A protein surface that sets exposed tryptophans and leucines beside polar loops poses a double problem: a binder must cover the nonpolar groups while finding partners for the polar ones it shields from water. Such a site occurs on an SGNH hydrolase-type esterase domain-containing protein from Oomycota, approached here with a nanobody of 118 residues. All structures and effects on binding described below were computed from models of the complex, not measured.

The target had this sequence: MFANVVVAIRLYLALLWWKICGFLLYVMHVKSLKPANQYLHKAVIIGDDFAAGIGDYITIGNAGGIAQYLSPIIAQSDKVRHRWEIINAGVPGSTSADWLLNAARQNYKNVFSSRSMGDAEIVIVILGSVELRDPKASTFEVKKNLASLCDTLRKKGKKVCLATVASATPLASDTETIPLNTALEEFCKSTSTEEIPVVLGPRLDTYAFRRENSLAYDRFHFNSSGYKLLARNTADFLIPMMTAIEWSTWKKQLNQVEYDKALYD

The starting nanobody, numbered sequentially along its chain like the target, was: QVQLVESGGGLVQAGGSLRLSCVVSGSSLSDYVPGWYRQAPGKQRELVAAIPDEDNIDYVDSVKGRFTISKDNAKKTVYLQMNSLKPEDTADYFCNLLHPRLPNFHVWGQGTQVTVSS

Predicted starting complex, target first:
């Protein structure tokens, strides 16, 4: 048996260190970028180990995990014309209950009350897969908590991209994971509106992630290749949301008319 | 330098039609968000129509169903087809390019007068 507790503690401490470094670099970067006049939007990735990028150690930090791979995909997209900051706020080991508004661990408040992340317009939720490794975990409670989290986010006007929950093993489907993901899909379809969508996004339970995926040595977490695939899948769901937000931004500018005959100067 | 030249304005009877053209020089039309604005005497300039995205077109409510904005990237031209004109449509009409990435940055034409008589 591996010393998984010791490895988890070391990974958590490394993640904390990278978050501190990422915050310091963000402060320095914002200071140097204050004169920029370009449209800037934010998207934040919340959840557990898969949000944080566990299994891909070179991507630990606010720019780590799938954010590292997602940012260039968005920047190079022909359809996305504004700048988008993609922020990794995954908390390894966190449960769906830990992200509820009144949870003791304050994960929600640490993100959405912060100055750097609280104004994010899109929230990507990757949560539940690690929690369900505990045989005592309840898929009904996970679904209830994810639905409650999405409702809280939508009350704040956030557009939500909700990932499905992966099975605990790479080659087997948990009989409860399929009904859970079906219930999440039904929730998204019944709850989503054009103005405040909640979309069932990247599907961690698909065969591409569970059979031919580049899994980490524990055959549960992804390696770099798995997180690259996740980023490509996630982008397909983000880009329509991003273009809608960009449209709303331009619509406001179109209604604020300023005469600029000095363009020739 | 980006320059815009409007044409097609004039005097027309109520219920008539006009087609405004705006020719862009010094840049590609596809790099911008094109639109038409109008300004009546003593009033603020207002948006009439815009094409923020190829699949998204926006009109002010008072012209919906009567006016059609279009563009031709190859000819670097933005059009405004105005049908069923009313006297309240009388204004100076301005072609505009909104910069897609710089907030509050517009390129303006010099305008073309449209007068709708009753």
């Amino acid at each position: 048996m591996f010393a998984n507790v010791v490895v988890a503690i070391r990974l958590y401490l490394a993640l904390l260190w990278w978050k501190i470094c990422g915050f310091l670099l963000y402060v320095m970067h914002v200071k140097s970028l204050k004169p920029a006049n370009q449209y800037l939007h934010k998207a934040v990735i919340i959840g557990d180990d898969f949000a944080a990028g566990i299994g891909d150690y070179i991507t630990i930090g606010n720019a780590g995990g799938i954010a590292q791979y997602l940012s260039p995909i968005i920047a190079q997209s022909d359809k996305v014309r504004h700048r988008w900051e993609i922020i990794n706020a995954g908390v390894p080991g966190s449960t769906s209950a830990d992200w509820l508004l009144n949870a003791a661990r304050q994960n929600y408040k640490n993100v959405f009350s912060s100055r750097s992340m609280g104004d994010a317009e899109i929230v990507i939720v990757i949560l539940g897969s690690v929690e369900l490794r505990d045989p005592k975990a309840s898929t009904f409670e996970v679904k209830k908590n994810l639905a409650s989290l999405c409702d809280t986010l939508r009350k704040k006007g956030k557009k939500v991209c909700l990932a499905t929950v992966a099975s605990a093993t790479p080659l087997a489907s948990d009989t409860e994971t399929i009904p859970l993901n079906t219930a999440l899909e039904e929730f998204c379809k019944s709850t989503s509106t054009e103005e405040i969508p909640v979309v069932l996004g990247p599907r961690l339970d698909t065969y591409a992630f569970r059979r031919e995926n580049s899994l980490a040595y524990d055959r549960f977490h992804f390696n770099s290749s798995g997180y690259k695939l996740l980023a490509r899948n996630t982008a397909d769901f983000l880009i329509p949301m991003m273009t809608a937000i960009e449209w709303s931004t331009w619509k406001k500018q179109l209604n604020q008319v300023e005469y600029d005959k000095a363009l020739y100067d | 330098q980006v320059q815009l030249v409007e044409s097609g304005g004039g005097l027309v009877q109520a219920g008539g039609s006009l087609r405004l053209s705006c020719v862009v020089s010094g840049s590609s039309l596809s790099d911008y968000v094109p639109g038409w604005y109008r300004q009546a005497p003593g009033k603020q300039r207002e948006l009439v129509a815009a094409i923020p995205d190829e699949d998204n077109i926006d009109y002010v409510d008072s012209v919906k169903g009567r006016f059609t904005i279009s563009k031709d990237n190859a000819k670097k031209t933005v059009y405004l087809q105005m049908n069923s004109l009313k006297p309240e449509d009388t204004a100076d009409y301005f072609c505009n390019l909104l910069h897609p990435r710089l907030p509050n940055f517009h390129v303006w034409g010099q305008g073309t007068q449209v007068t709708v008589s009753s």

In the starting model, binder residues Val33, Pro52, Asp58 and Leu98 lay against a target helix bearing Trp247, Trp250 and Leu254. The nanobody's third variable loop, CDR3, also reached the target's loops at Asn37 to Tyr39 and at Arg81 and His82. Each new design was made from the best design so far and compared with it.

The first design carried Arg101Asp in CDR3, a change predicted to be strongly destabilizing for binding. The binder's Arg101 had formed a backbone-to-backbone hydrogen bond with target Tyr39. With aspartate, the complex could not be modelled reliably, so no new contacts could explain the loss. The starting design was kept.

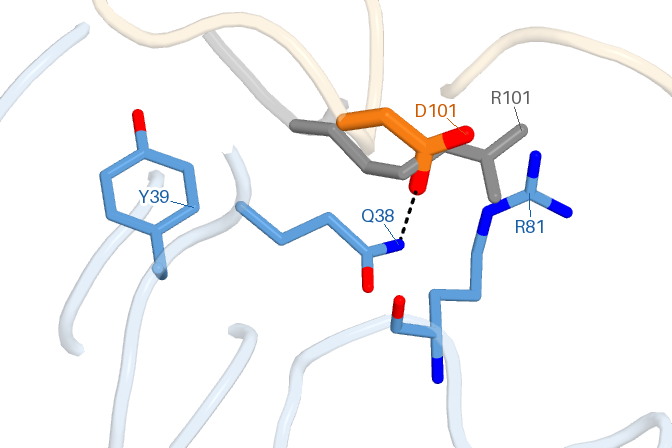
Arg101Asp near target Gln38, Tyr39 and Arg81, with the old side chain gray, the new one orange and target residues blue. Each close-up shows one of several predicted models, with close polar atoms joined by dashes; the text counts only contacts that most of the models share.

With Ser30Tyr/Leu102Phe, the predicted interaction was essentially undisturbed. In CDR1, Ser30 had grazed target Arg81, and tyrosine only grazed Asp78 and Arg81. In CDR3, phenylalanine rested against target Asn37 and Gln38, which leucine had merely brushed. Aromatic bulk at these polar margins apparently offered little, and neither replacement was retained.

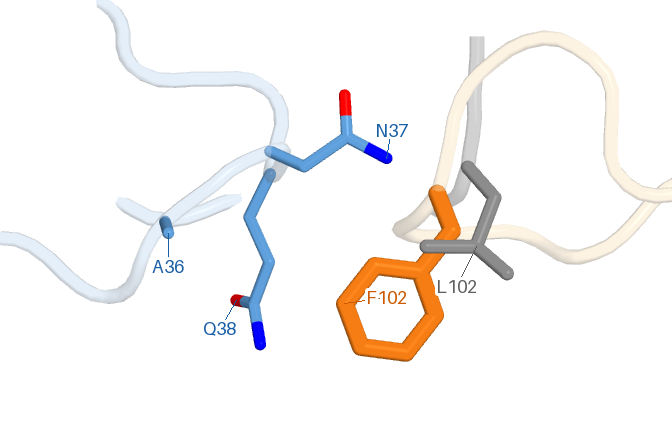
Leu102Phe beside target Ala36, Asn37 and Gln38.

Modelling Pro52Ala/Arg101Ala suggested better binding to the target. Alanine at 52, in CDR2, preserved proline's contacts with target Trp247 and Trp250, and the binder's Asn56 now reached Trp247. Ala101 touched target Asn37 and made its backbone hydrogen bond with Gln38 instead of Tyr39. This comparison could not separate the two replacements, and both were carried forward.

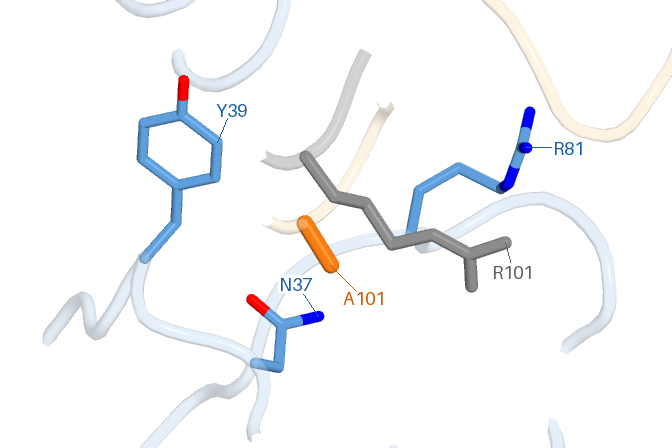
Arg101Ala among target Asn37, Tyr39 and Arg81.

The next change, Asn56Met in CDR2, was computed to stabilize binding. Asparagine had met only Trp247 of the target, whereas methionine spanned Trp247 and Thr243, a helical turn apart. A longer, flexible, nonpolar side chain probably covered the indole ring and threonine better than a short amide. This became the best design so far.

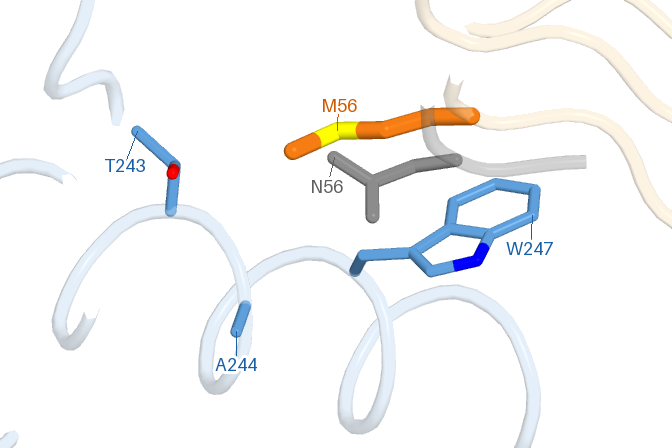
Asn56Met beside target Thr243, Ala244 and Trp247.

Asp58Ile left the modelled interaction about as strong as before. Both side chains at this CDR2 position lay against target Trp247 and Lys251. Aspartate had formed no salt bridge with the lysine, which may explain why its charge was dispensable, but a nonpolar substitute brought no advantage. Asp58 stayed.

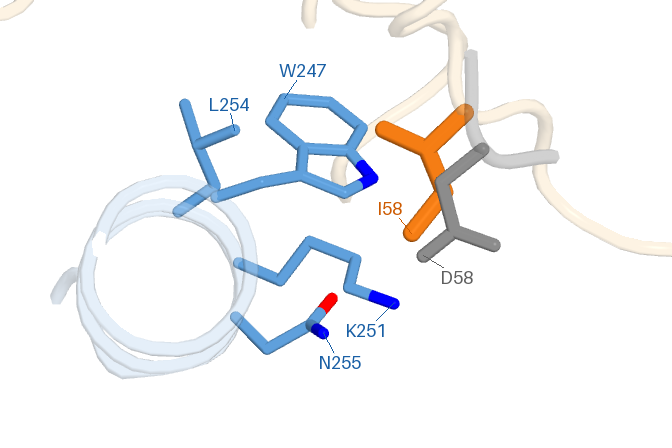
Asp58Ile near target Trp247, Lys251, Leu254 and Asn255.

Evaluating Ala101Arg, which restored the original residue, pointed to better predicted binding. Alanine's backbone had by now returned to bonding with target Tyr39; arginine kept that bond and added contact with Gln38. Elsewhere in the binder, the Ala52 backbone gained a hydrogen bond to target Arg81, while Pro100 lost its packing against Trp250. Arginine was retained, and its success suggested that the earlier paired gain had come from Pro52Ala.

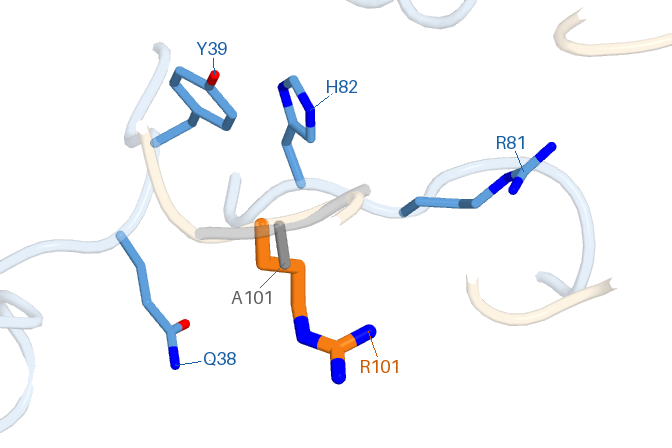
Ala101Arg among target Gln38, Tyr39, Arg81 and His82.

For Ala52Pro, another reversion, the prediction was a large destabilization of binding. Proline touched target Trp247 but lost Trp250 and the backbone bond to Arg81, and the whole binder shifted. Its Asp55 gained a salt bridge with target Lys79 and its Asp58 a hydrogen bond to Trp247, but framework Tyr37 lost its hold on the target's Leu254 backbone and Val257. The rigid proline ring may have hindered CDR2 from settling against both tryptophans in this design. Ala52 was kept.

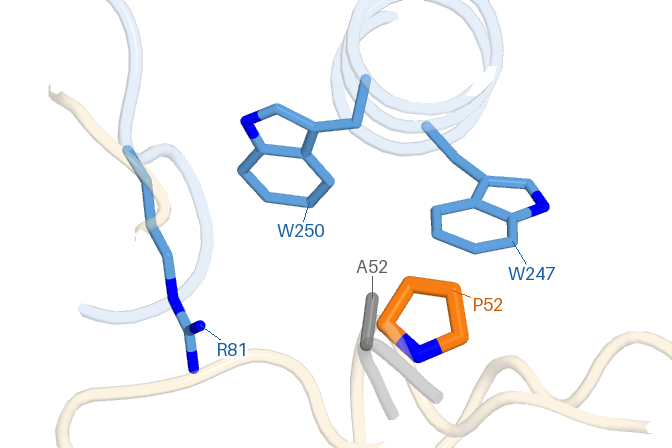
Ala52Pro beside target Arg81, Trp247 and Trp250.

As a result of His99Pro, the predicted interaction was undermined. Both residues at this CDR3 position only skimmed target Tyr39 and Trp250, and the binder's Arg101 even gained a hydrogen bond to the backbone of Arg81. The contacts did not explain the decline, although proline may have constrained the loop unfavorably. His99 remained.

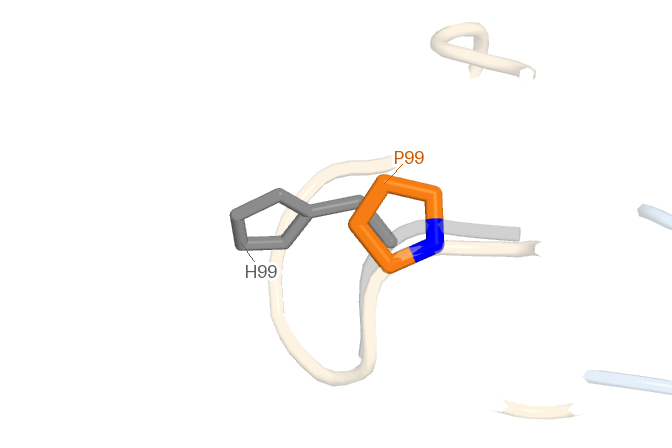
His99Pro, with no target residue close enough to be drawn.

Calculations on Met56Asp/His106Leu suggested poorer binding. Asp56 lost methionine's contact with target Thr243, but formed a salt bridge with Arg81 and a hydrogen bond to Trp247. In CDR3, Leu106 met target Leu254, where histidine had grazed Gln253. Meanwhile, the binder's Tyr37 left target Val257, and its Asn104 lost a backbone bond to Gln253. The new interactions apparently did not repay these losses, though neither replacement could be blamed alone. Both were discarded.

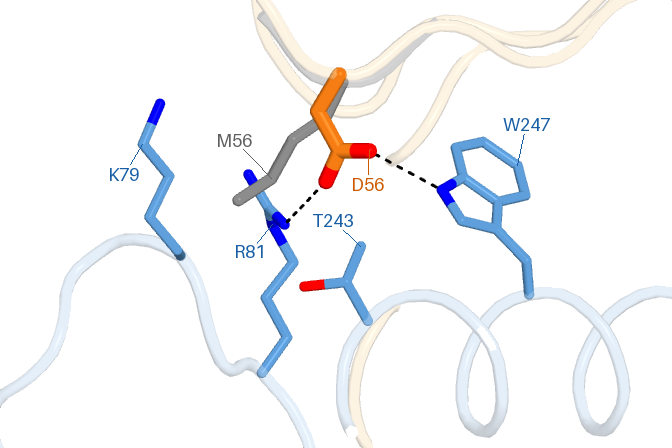
Met56Asp near target Lys79, Arg81, Thr243 and Trp247, with the old binder laid onto the new pose.

The variant Tyr32Asp/Arg101Asp was judged strongly destabilizing for predicted binding. In CDR1, Tyr32 had brushed target Arg81, whereas aspartate found no lasting partner. Asp101 kept the backbone bond with target Tyr39 but lost Gln38. The binder's Asp31 gained a salt bridge with Arg81 as Ala52 lost its bond to that residue. Since Arg101Asp had also fared badly alone, it was the likelier cause, and the backbone bond evidently did not suffice. Neither replacement was kept.

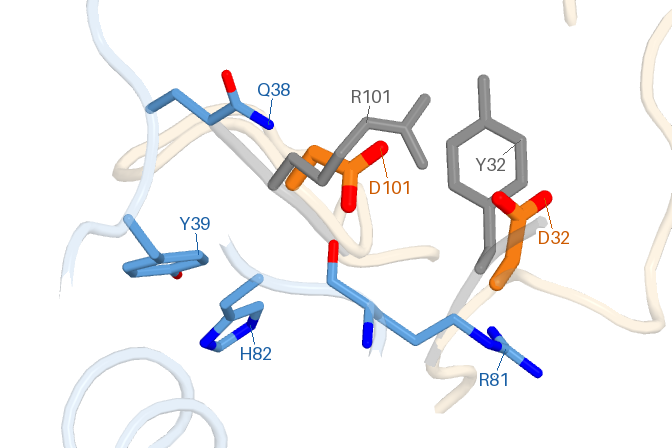
Arg101Asp and Tyr32Asp, with target Gln38, Tyr39, Arg81 and His82.

With Leu102Phe alone, the computed interaction was largely unaffected. Leucine had rested on target Asn37, and phenylalanine rested on Gln38 instead. The binder's Pro100 regained packing against Trp250, while Ala52 lost its bond to Arg81, suggesting that this bond was not essential. Contacts had been exchanged without clear benefit, and Leu102 stayed.

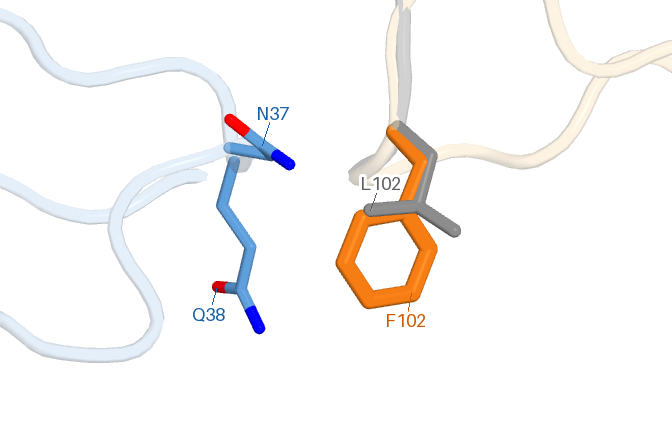
Leu102Phe beside target Asn37 and Gln38.

Modelling Met56Tyr/Pro100Met indicated better binding. Tyr56 kept methionine's contacts with target Thr243 and Trp247, extended to Ala244, and hydrogen-bonded to Thr243 and the Ala244 backbone. Tyrosine plausibly suited this patch because its ring covers nonpolar surface while its hydroxyl serves polar atoms. In CDR3, Met100 preserved proline's backbone bonds to target His82 and Trp250 and added side-chain packing against Arg81 and Trp250. The Ala52 bond to Arg81 and the Arg101 contact with Gln38 were lost. The pair was carried forward, with the share due to each unresolved.

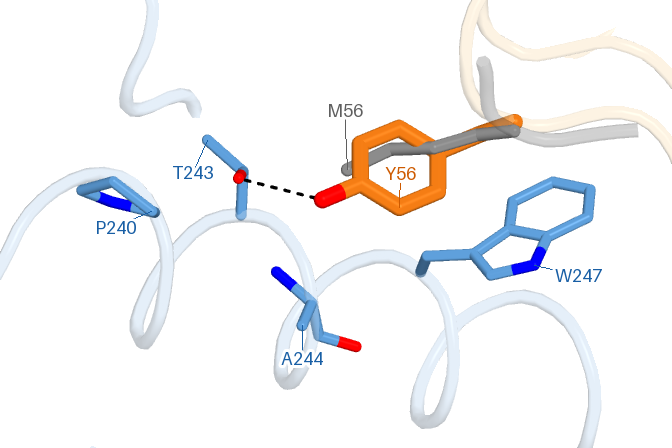
Met56Tyr beside target Pro240, Thr243, Ala244 and Trp247.

The paired CDR3 change Arg101Lys/Pro103Leu was predicted to be neutral for binding. Lysine kept the backbone bond to target Tyr39 and touched Arg81. Leucine, like proline, lay along target Asn37, Gln38 and Tyr39, and added a backbone bond to Asn37. The pair seemed to do the same job as the residues it replaced, and it was not adopted.

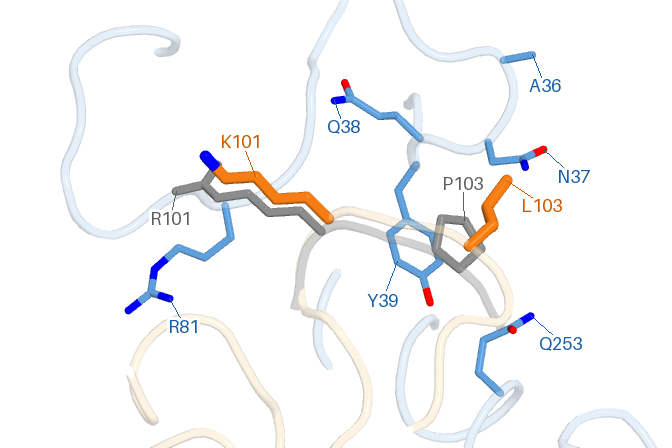
Pro103Leu and Arg101Lys, with target Asn37, Gln38, Tyr39 and Arg81 among the residues shown.

Asp58Asn left the predicted interaction undisturbed. The amide lay against target Trp247 and Lys251, just as the carboxylate had. Together with the isoleucine result, this implied that position 58 needed no negative charge. Asp58 was again kept.

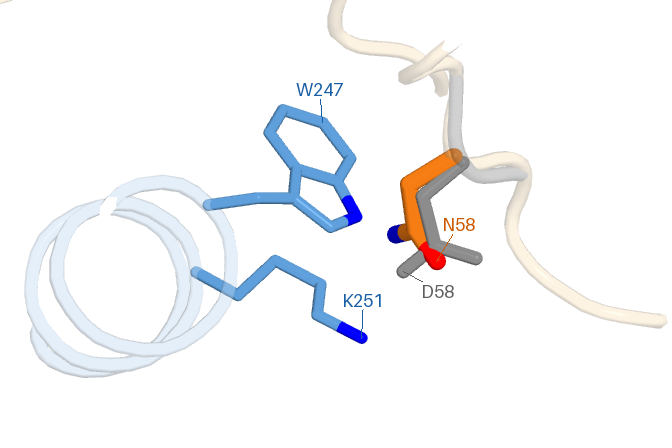
Asp58Asn beside target Trp247 and Lys251.

Calculations on Val33Tyr/Tyr56Arg suggested much poorer binding. In CDR1, Tyr33 met target Trp250 as valine had. Arg56 kept only Trp247, giving up Thr243, Ala244 and tyrosine's hydrogen bonds. The binder's Leu47 and Ala50 gained contact with target Leu254, but Asp58 left Trp247 and Lys251, and Leu98 left Trp250. Crowding at 33, a poor fit at 56, or both could have been responsible, and the pair was discarded.

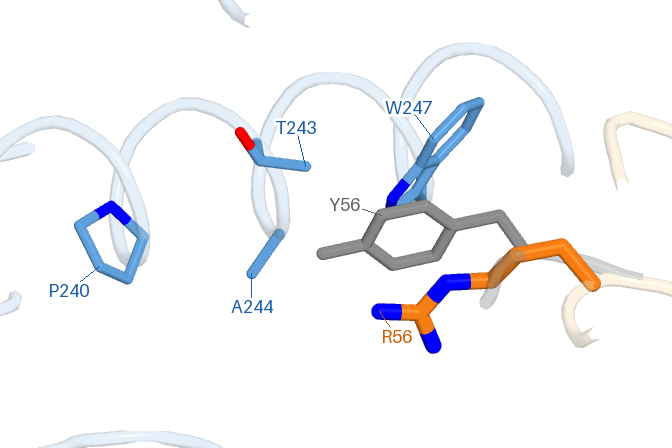
Tyr56Arg near target Pro240, Thr243, Ala244 and Trp247.

The best design overall was therefore the one that introduced Met56Tyr/Pro100Met. It differed from the start by Pro52Ala/Asn56Tyr/Pro100Met, had a confidently modelled interface, and was predicted to bind far better.

Its sequence was: QVQLVESGGGLVQAGGSLRLSCVVSGSSLSDYVPGWYRQAPGKQRELVAAIADEDYIDYVDSVKGRFTISKDNAKKTVYLQMNSLKPEDTADYFCNLLHMRLPNFHVWGQGTQVTVSS

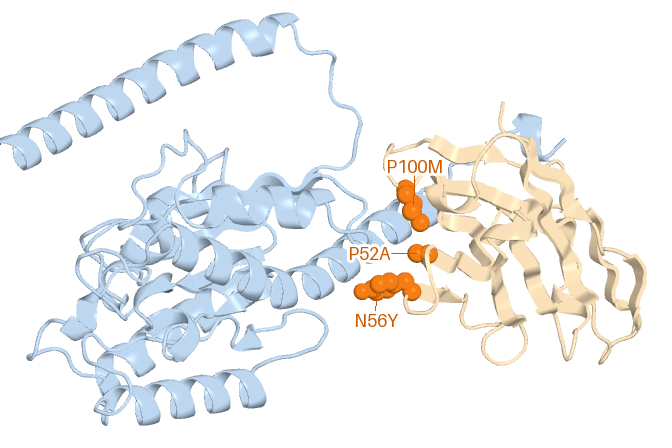
The final complex, with the target pale blue, the binder pale orange and side chains that differ from the start as orange spheres.

The predictions favor a binder that covers the target's helical face from Thr243 to Leu254 with well-fitted, mostly nonpolar side chains. On the binder, this means a small alanine at 52 against Trp247 and Trp250, and methionine or tyrosine at 56 reaching Thr243, with Val33 and Leu98 flanking Trp250. Tyrosine at 56 did best in company with methionine at 100, which lay against Arg81 and Trp250. The models also favor preserving the CDR3 backbone bonds to target Tyr39, His82, Trp250 and Gln253, and the framework Tyr37 bond to Leu254, with a long basic side chain at 101. Binder positions 58 and 102 tolerated the alternatives tried without gain.

The predictions argue against proline at 52 or 99 and aspartate at 101. Charged residues at 56 and tyrosine at 33 are also suspect, although they were tested only in pairs. New salt bridges to target Lys79 or Arg81 appeared only in designs predicted to bind less well, and did not make up for losing close packing or established hydrogen bonds.